Designing a nanobody against a CpXC domain-containing protein

The target is a CpXC domain-containing protein from Formosa maritima, possibly a single domain of it. Its binding site is a patch of strands and adjoining loops.

Target sequence: MVKKRITKLETMSKSIIIDFTCPICNNSEKMILFTSVTAPKSQNLKEKLLNNELNMFNCTTCKSSCKIEVPILYHDINKQFAIWYSMNKSFVPAPPLNRHYLFNAKVVNDLQILKMEILLLENQILTIENKPKDEL

Starting nanobody: QVQLQESGGGLVQPGGSLRLSCAASGSIFSFNLMGWYRQTPGNQRELVATITTSGSTLYADSLKGRFTISRENAENTVYLQMNSLKPEDTAIYYCKYQYIGRGGSTPGYWGQGTQVTVSS

Backbone model:
Amino acid sequence: MVKKRITKLETMSKSIIIDFTCPICNNSEKMILFTSVTAPKSQNLKEKLLNNELNMFNCTTCKSSCKIEVPILYHDINKQFAIWYSMNKSFVPAPPLNRHYLFNAKVVNDLQILKMEILLLENQILTIENKPKDEL
Amino acid sequence: QVQLQESGGGLVQPGGSLRLSCAASGSIFSFNLMGWYRQTPGNQRELVATITTSGSTLYADSLKGRFTISRENAENTVYLQMNSLKPEDTAIYYCKYQYIGRGGSTPGYWGQGTQVTVSS
């Protein structure tokens, strides 16, 4: 079956480099901003996301910190589910991905709900994968 | 290509209150940081308060407790409620909109400024 054809780029968490202007001192500096977290390969990024540590700007000039609250796609390649996490309650994903499992990605606005949804989906898919297909 | 419309400034007596508003229009992005800065003649603009799309706020230490920033995301409007105003709050107040654009640019846009004068 050809459904397992995944490029290495598709298994990686996605990021961009931004020039962010510190709201305190107005200095600008580059930082890496993640826009997706892809499991299972990016376990460290998953941990940062769920501990509310991902995309933290730390100003090297004035030492202030602020969190960059961009939408993040949590994507489990192996279990084939995805969840959008956005603290902006008005977030609507771009017109979509209607043709594959990313179409079904719900949007959650709360980190505890994100944790719960990830655990529920991991458990549901694990239960299905352990069930023999010949049993009816 | 964001336009900012500020309002709410004016003359007020010491101890009075004002509410500034700033509406952003044009290309609105999912992450944006809106805020208020103020400037007196001969000085650089200084932070008053900022607020993220999720409602996380940051205040200049000296103003915490007297000023409250809030926002209405459906209209991309930010408000600054200023209470217990003092003559030293006299300044031009500027709205700022910063966002993360495609390709990683983070442009900042400034409003034209609205004058707040606190005088008996």
């Amino acid at each position: 079956m050809v459904k397992k054809r995944i490029t290495k780029l598709e298994t990686m968490s996605k990021s961009i480099i931004i020039d962010f202007t510190c709201p305190i001192c107005n200095n600008s500096e580059k930082m890496i901003l993640f826009t997706s977290v892809t499991a299972p390969k990016s376990q460290n990024l998953k941990e940062k996301l769920l501990n509310n540590e991902l995309n933290m700007f730390n100003c090297t000039t004035c030492k202030s910190s602020c969190k960059i609250e961009v939408p993040i796609l949590y994507h489990d390649i192996n279990k084939q589910f995805a969840i959008w996490y956005s603290m902006n309650k008005s977030f609507v994903p771009a017109p979509p991905l209607n043709r594959h499992y990313l179409f079904n990605a719900k949007v959650v606005n709360d980190l505890q709900i994100l944790k719960m949804e990830i655990l529920l989906l991991e458990n549901q898919i694990l239960t299905i994968e352990n069930k023999p297909k010949d049993e009816l | 290509q964001v336009q900012l419309q500020e309002s709410g400034g004016g003359l007020v007596q010491p101890g009075g209150s004002l509410r500034l508003s700033c509406a952003a229009s044009g290309s609105i992005f999912s992450f944006n940081l809106m805020g208020w800065y103020r400037q007196t003649p001969g000085n650089q603009r200084e932070l008053v308060a900022t607020i993220t799309t999720s409602g996380s706020t940051l205040y200049a230490d000296s103003l915490k407790g007297r000023f409250t920033i809030s926002r209405e995301n459906a209209e991309n409007t930010v408000y600054l409620q200023m209470n217990s105003l003092k003559p030293e709050d006299t300044a031009i107040y500027y709205c700022k909109y910063q966002y993360i654009g495609r390709g990683g640019s983070t442009p900042g846009y400034w409003g034209q400024g609205t004058q707040v004068t606190v005088s008996s």

All structures here are computed, and every binding outcome is a prediction drawn from them rather than a measurement. Numbering is sequential along each chain and follows no antibody scheme.

The site centers on target residues Ile16 to Ser28 and Ser65 to Val70, with Met87 and Asn88 nearby. The nanobody meets it with its binding loops (CDR1, CDR2 and CDR3) and part of its framework. Each trial swaps binder residues in the running best, initially the starting nanobody.

How does Arg102→His in CDR3 change affinity for the target? It is predicted to lower it sharply, so the swap is dropped. Arg102 has no lasting contact with the target, and the variant cannot be placed reliably, so contacts do not explain the loss.

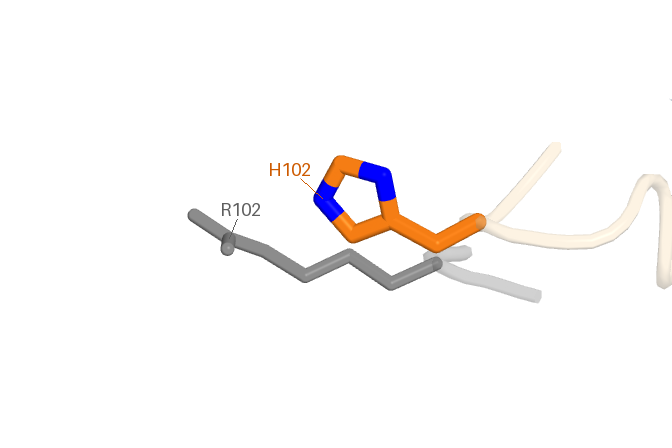
Arg102→His is overlaid on the earlier pose, old side chain gray and new orange, with no target residue (blue in close-ups) near enough to draw. Only one of the repeated predictions is pictured each time, with dashes for its possible hydrogen bonds; the text goes by what most predictions agree on, which may be fewer bonds.

Suppose someone swaps in Phe31→Tyr in CDR1 and Ser54→Arg in CDR2. Is that an upgrade? No, it is a large predicted downgrade, and neither stays. Phe31 rests against target Ile68, Glu69 and Val70, while Ser54 hydrogen-bonds to target Glu69 and touches Met87. The variant has no dependable pose, and this trial alone cannot divide the blame.

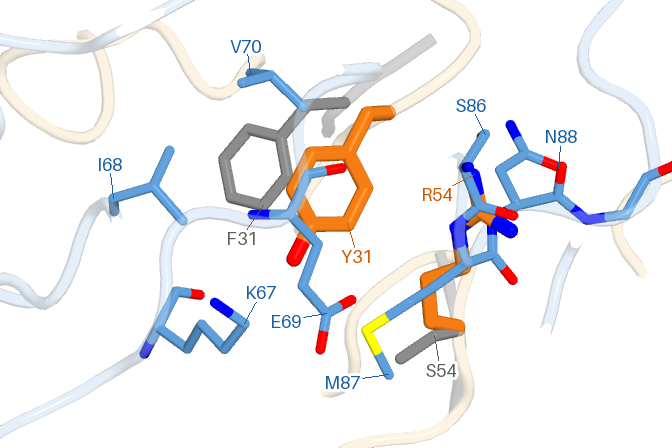
Phe31→Tyr and Ser54→Arg are overlaid on the earlier pose near target Ile68, Glu69, Val70 and Met87.

Does Ser54→Asp leave binding intact? No, it badly impairs predicted binding and is discarded. The variant's placement is uncertain, but trading a hydroxyl that bonds to target Glu69 for a carboxylate plausibly replaces attraction with repulsion.

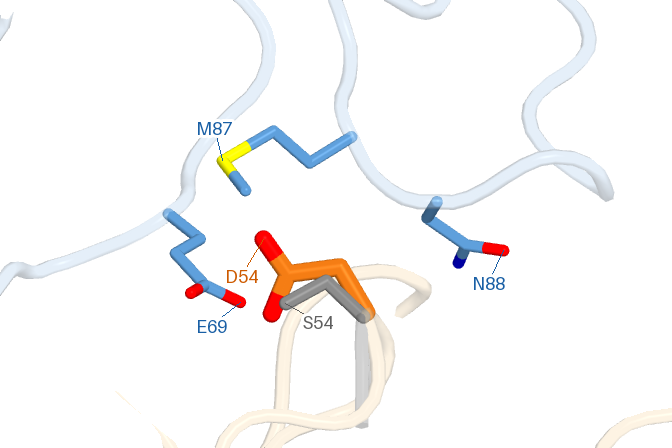
Ser54→Asp is overlaid on the earlier pose beside target Glu69, Met87 and Asn88.

What does Gly104→Asp in CDR3 do to affinity? Predicted affinity falls steeply, so glycine stays. Its backbone hydrogen-bonds to the backbone of target Asp19. No clear binding mode emerges for the variant, though an added negative charge near Asp19 could disrupt that pairing.

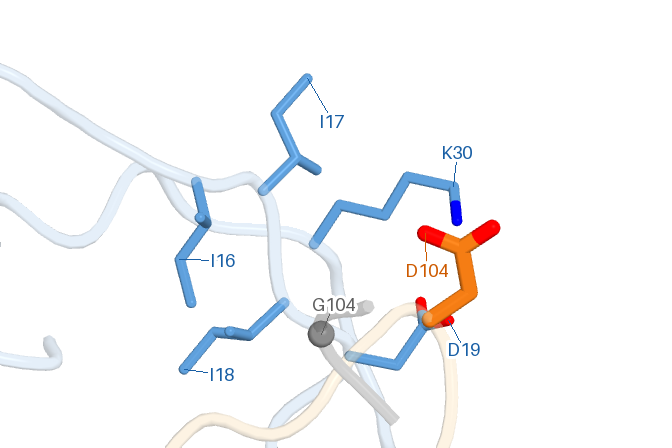
Gly104→Asp is overlaid on the earlier pose near target Ile18 and Asp19.

Would Phe31→Tyr alone be an upgrade? No, it is a large computed downgrade and is rejected. The added hydroxyl may suit the nonpolar contact with target Ile68 and Val70 poorly, although no trustworthy pose confirms this.

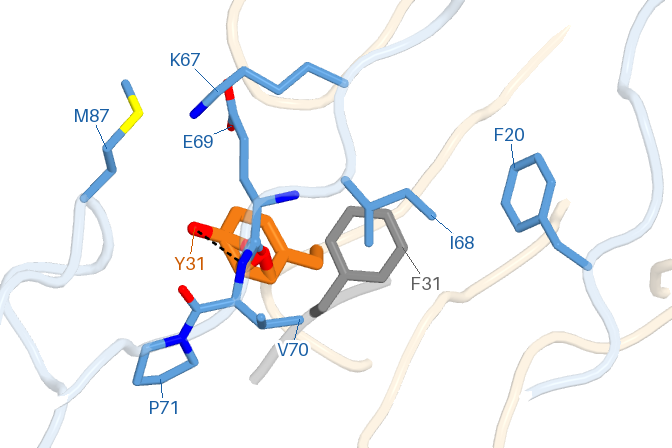
Phe31→Tyr is shown with target Ile68, Glu69 and Val70.

Does binding survive Ser54→Arg alone? No, modeled binding suffers badly, and serine remains. Arginine might seem a natural partner for target Glu69, yet the variant finds no convincing placement. Since both charges fail here, the small neutral serine may simply fit better beside target Glu69 and Met87.

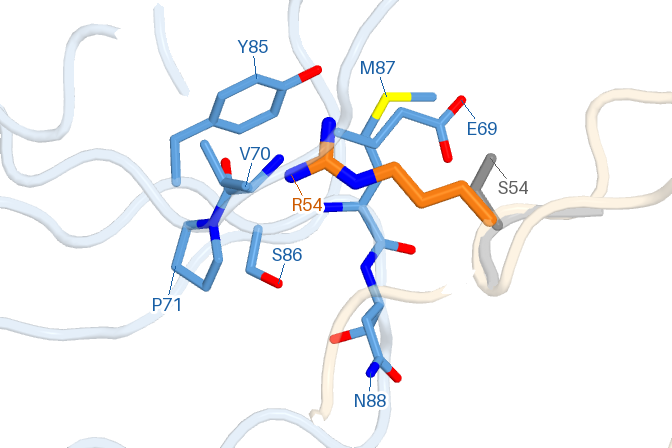
Ser54→Arg is overlaid on the earlier pose near target Glu69 and Met87.

How do Gln98→Trp and Thr106→Trp in CDR3 change affinity? They are expected to lower it greatly, and both are dropped. Gln98 hydrogen-bonds to the backbone of target Thr21. Thr106 lies against target Ile18 and Asp19 and bonds to the latter's backbone. Bulky rings may disturb these close polar contacts, but the pose is unresolved and neither swap is isolated.

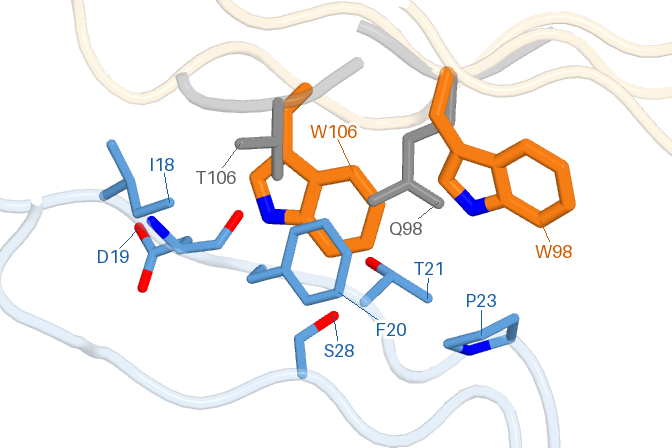
Gln98→Trp and Thr106→Trp are overlaid on the earlier pose along target Ile18 to Thr21.

Suppose Leu58→Arg goes into CDR2. Is binding better for it? No, it is predicted to be far worse, so leucine stays. Leu58 makes a hydrophobic contact with target Ile24. Arginine's position is uncertain, but its charge is probably a poor match for that surface.

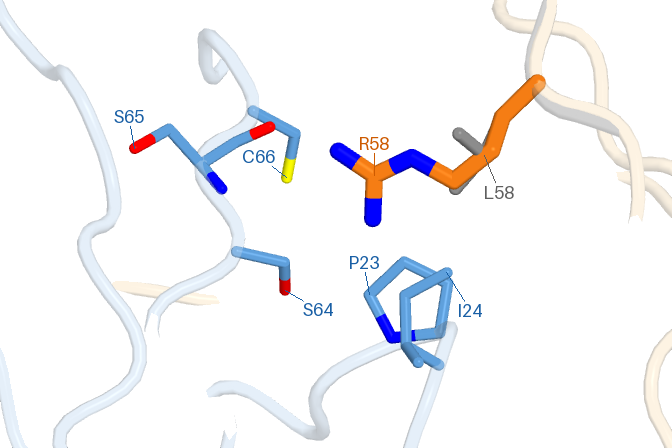
Leu58→Arg is overlaid on the earlier pose near target Pro23 and Ile24.

Do Leu33→Tyr in CDR1 and Leu58→Phe leave binding intact? Yes, and they improve predicted binding, giving a new running best. Binder Leu33 touches only target Pro23. Tyrosine keeps that contact, reaches target Phe20 and hydrogen-bonds to the backbone of Thr21. Phe58 preserves leucine's contact with target Ile24. The new contacts suggest a role for tyrosine's ring and hydroxyl, but the gain belongs to the pair.

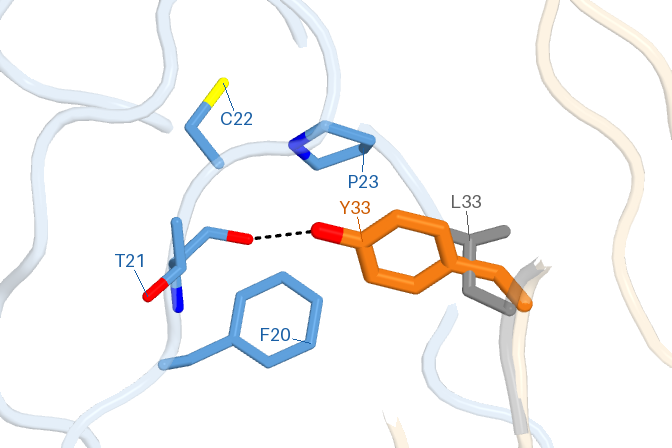
Leu33→Tyr is shown with target Phe20, Thr21 and Pro23.

How does Thr52→Gln in CDR2 change affinity? It is predicted to raise it, and the swap is kept. Thr52 touches and hydrogen-bonds to target Glu69. Glutamine still lies against that residue but bonds to the target backbone at Lys67 and Glu69. Its longer reach and an amide that both donates and accepts hydrogen bonds probably outweigh binder Thr106 losing contact with target Ile18.

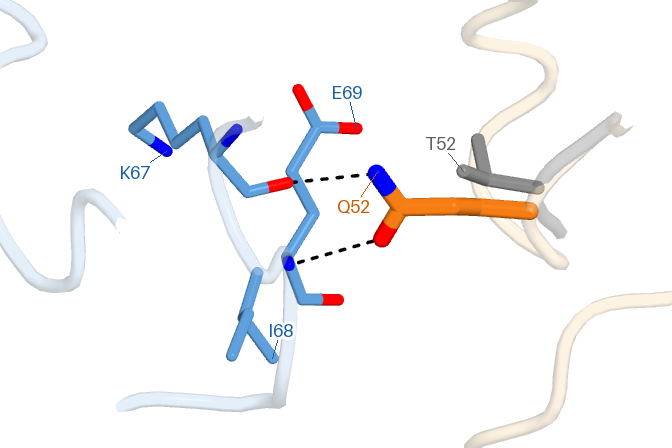
Thr52→Gln is shown with target Lys67, Ile68 and Glu69.

Is Arg102→Lys an upgrade? No, the prediction is more of a wash, and arginine stays. Both side chains are long and positive, and neither holds a steady contact with the target.

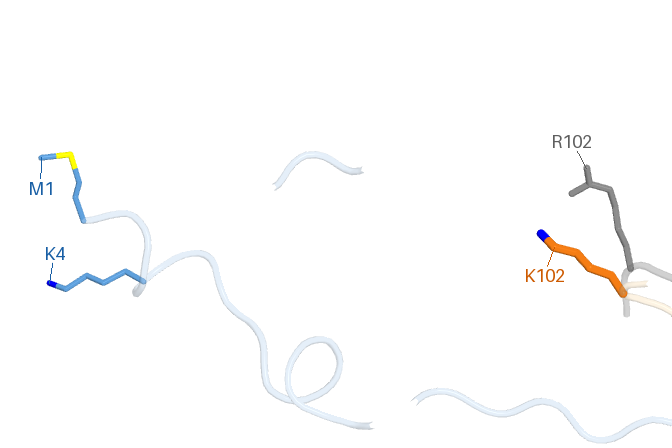
Arg102→Lys is shown with target Met1 and Lys4.

Does binding hold up under Ser56→Tyr in CDR2 and Pro107→Glu in CDR3? Yes, modeled binding improves, and both join the running best. Ser56 hydrogen-bonds to target Glu69, whereas tyrosine spreads across target Cys66, Lys67 and Glu69 and bonds to the Lys67 backbone. Position 107 has no stable contact before or after.

The pose also shifts. Binder Phe58 gains target Pro23 and Cys66, and Arg102 reaches target Ile16, while binder Gln52, Thr53 and Ser54 lose their packing against target Glu69, Asn88 and Met87, respectively. The broad ring may help, but neither swap is tested alone.

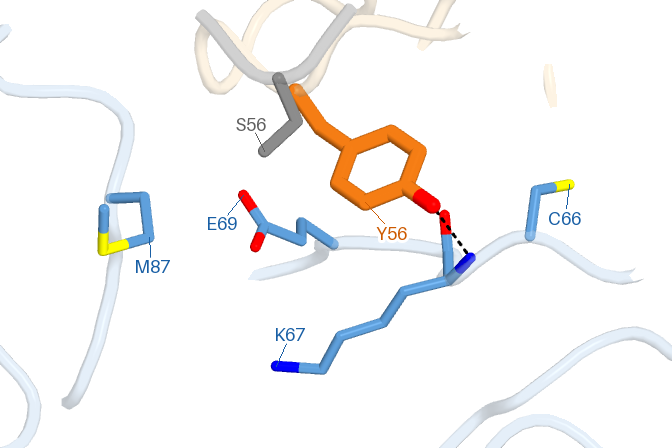
Ser56→Tyr is shown with target Cys66, Lys67 and Glu69.

What does Asn32→Tyr in CDR1 do to affinity? Computed affinity rises, and the swap carries forward. Neither residue steadily touches the target, so the effect may be indirect. Binder Phe31 regains target Ile68, framework Leu47 meets target Pro23, and Gln98 gains a hydrogen bond to target Thr21. Meanwhile Phe31 loses target Pro71, Tyr56 loses target Cys66, and Ser54 gives up its bond to target Glu69.

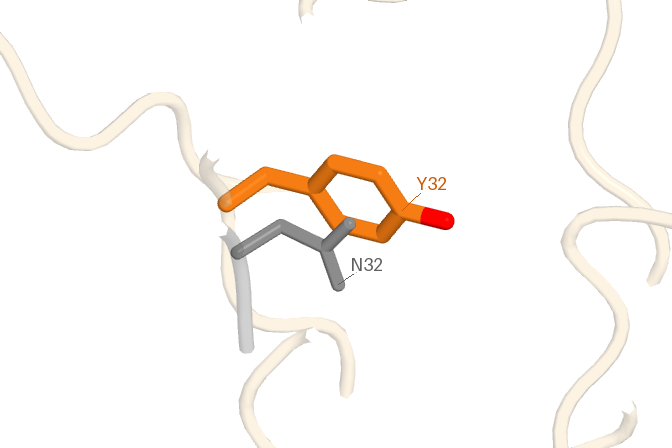
Asn32→Tyr is shown with no target residue close enough to draw.

Suppose someone swaps in Arg102→Tyr and Gly104→Met. Is that an upgrade? No, predicted binding is about the same, and neither is kept. Position 102 trades target Ile16 for Ile17. Gly104 by now only grazes target Asp19, and methionine makes no lasting contact, so glycine appears dispensable in this setting.

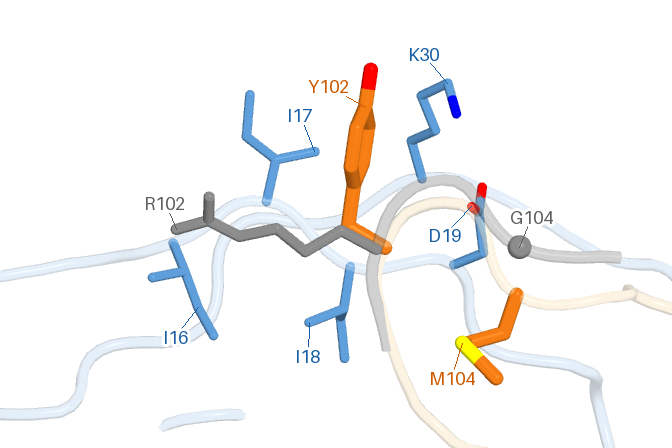
Arg102→Tyr and Gly104→Met are shown with target Ile16 to Asp19.

Do Phe58→Tyr and Gly104→Arg leave binding intact? No, they severely impair predicted binding and are discarded. Phe58 covers target Pro23, Ile24, Ser65 and Cys66, but tyrosine retains only Ile24. Arg104 loses glycine's faint contact with target Asp19. Elsewhere, binder Phe31 slips from target Ile68 to Pro71, Leu47 leaves target Pro23, and Tyr56 loses its bond to the target's Lys67 backbone. The extra hydroxyl may unsettle a snug fit, though arginine could also be responsible.

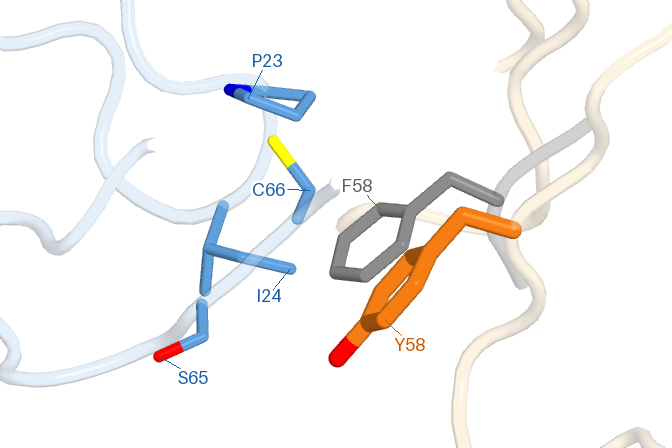
Phe58→Tyr is shown with target Pro23, Ile24, Ser65 and Cys66.

How do Phe31→Met and Tyr56→Glu change affinity? They are predicted to lower it sharply, leaving the running best unchanged. Phe31 sits against target Ile68 and Val70, while Tyr56 covers target Lys67 and Glu69 and bonds to the Lys67 backbone. The variant cannot be placed with confidence. Losing either ring, or bringing an acid near Glu69, might account for the fall.

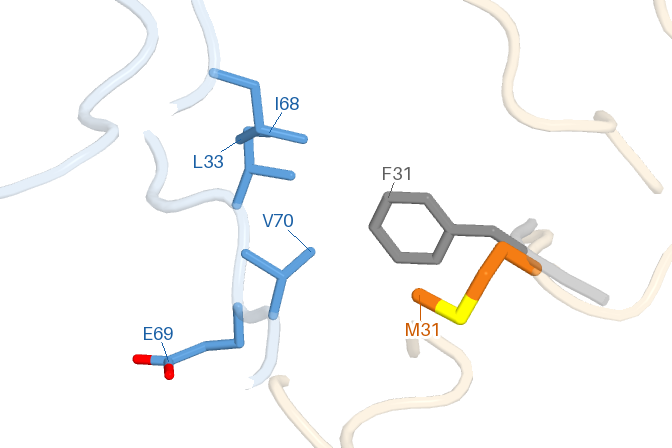
Phe31→Met is overlaid on the earlier pose near target Ile68 and Val70.

Would Tyr56→Ser with Gln98→Tyr be an upgrade? No, it is a large modeled downgrade, and both are rejected. Serine removes the ring lying on target Lys67 and Glu69, while tyrosine replaces a glutamine that touches and hydrogen-bonds to target Thr21. No reliable pose results, and either change could contribute.

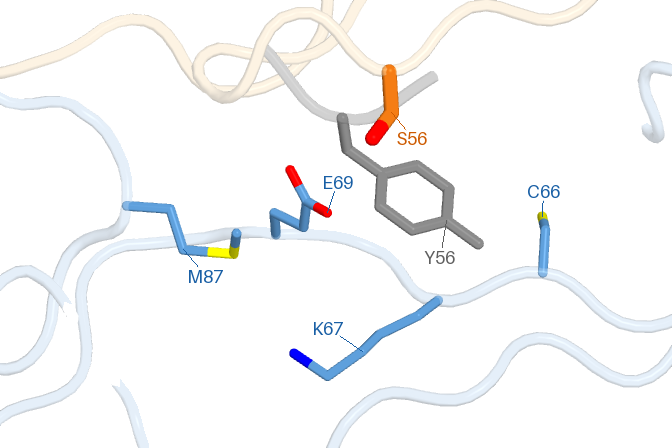
Tyr56→Ser is shown with target Cys66, Lys67 and Glu69.

Does binding withstand Gln98→Tyr and Ile100→Leu in CDR3? No, predicted binding is far worse, and neither stays. Gln98 bonds to target Thr21, and Ile100 rests against target Phe20, but the variant's contacts are uncertain. Every trial with an aromatic residue at 98 fares badly, which suggests crowding, although each includes a second swap.

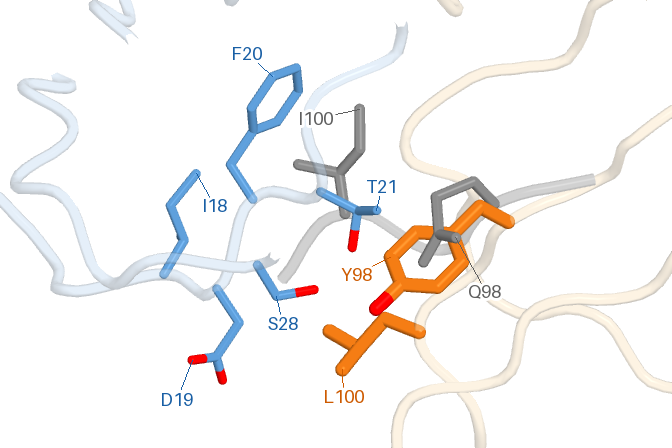
Gln98→Tyr and Ile100→Leu are overlaid on the earlier pose near target Phe20 and Thr21.

The overall best design carries Asn32→Tyr, Leu33→Tyr, Thr52→Gln, Ser56→Tyr, Leu58→Phe and Pro107→Glu. It is predicted to bind far better than the start, with a confidently modeled interface.

Final nanobody: QVQLQESGGGLVQPGGSLRLSCAASGSIFSFYYMGWYRQTPGNQRELVATIQTSGYTFYADSLKGRFTISRENAENTVYLQMNSLKPEDTAIYYCKYQYIGRGGSTEGYWGQGTQVTVSS

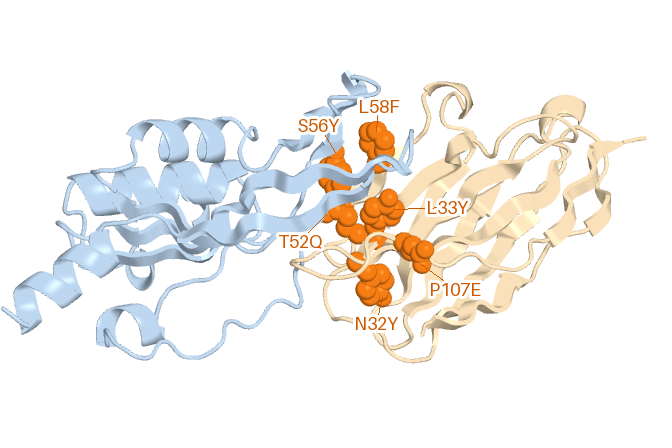
The final complex shows the target in pale blue and the binder in pale orange, with changed side chains as orange spheres.

For this target, the predictions favor aromatic packing combined with hydrogen bonds to exposed backbone. Phenylalanine suits binder position 31, against target Ile68 and Val70, and position 58, against target Pro23, Ile24, Ser65 and Cys66. Tyrosine suits 33 and 56, where it both packs and bonds to the target backbone at Thr21 and Lys67, respectively. Tyrosine also helps at 32, apparently indirectly.

Among polar residues, the predictions favor glutamine at 52 for the target backbone at Lys67 and Glu69, glutamine at 98 for target Thr21, and a small neutral serine at 54. Binder Tyr37, Lys96 and Ile100 add contacts with target Pro23, Asn26 and Phe20, respectively, though none is tested alone.

The single swaps to avoid are tyrosine at 31, aspartate or arginine at 54, arginine at 58, histidine at 102 and aspartate at 104, all predicted to harm the starting design. Paired swaps give weaker warnings against large rings at 98, tyrosine at 58 and removing the ring at 56.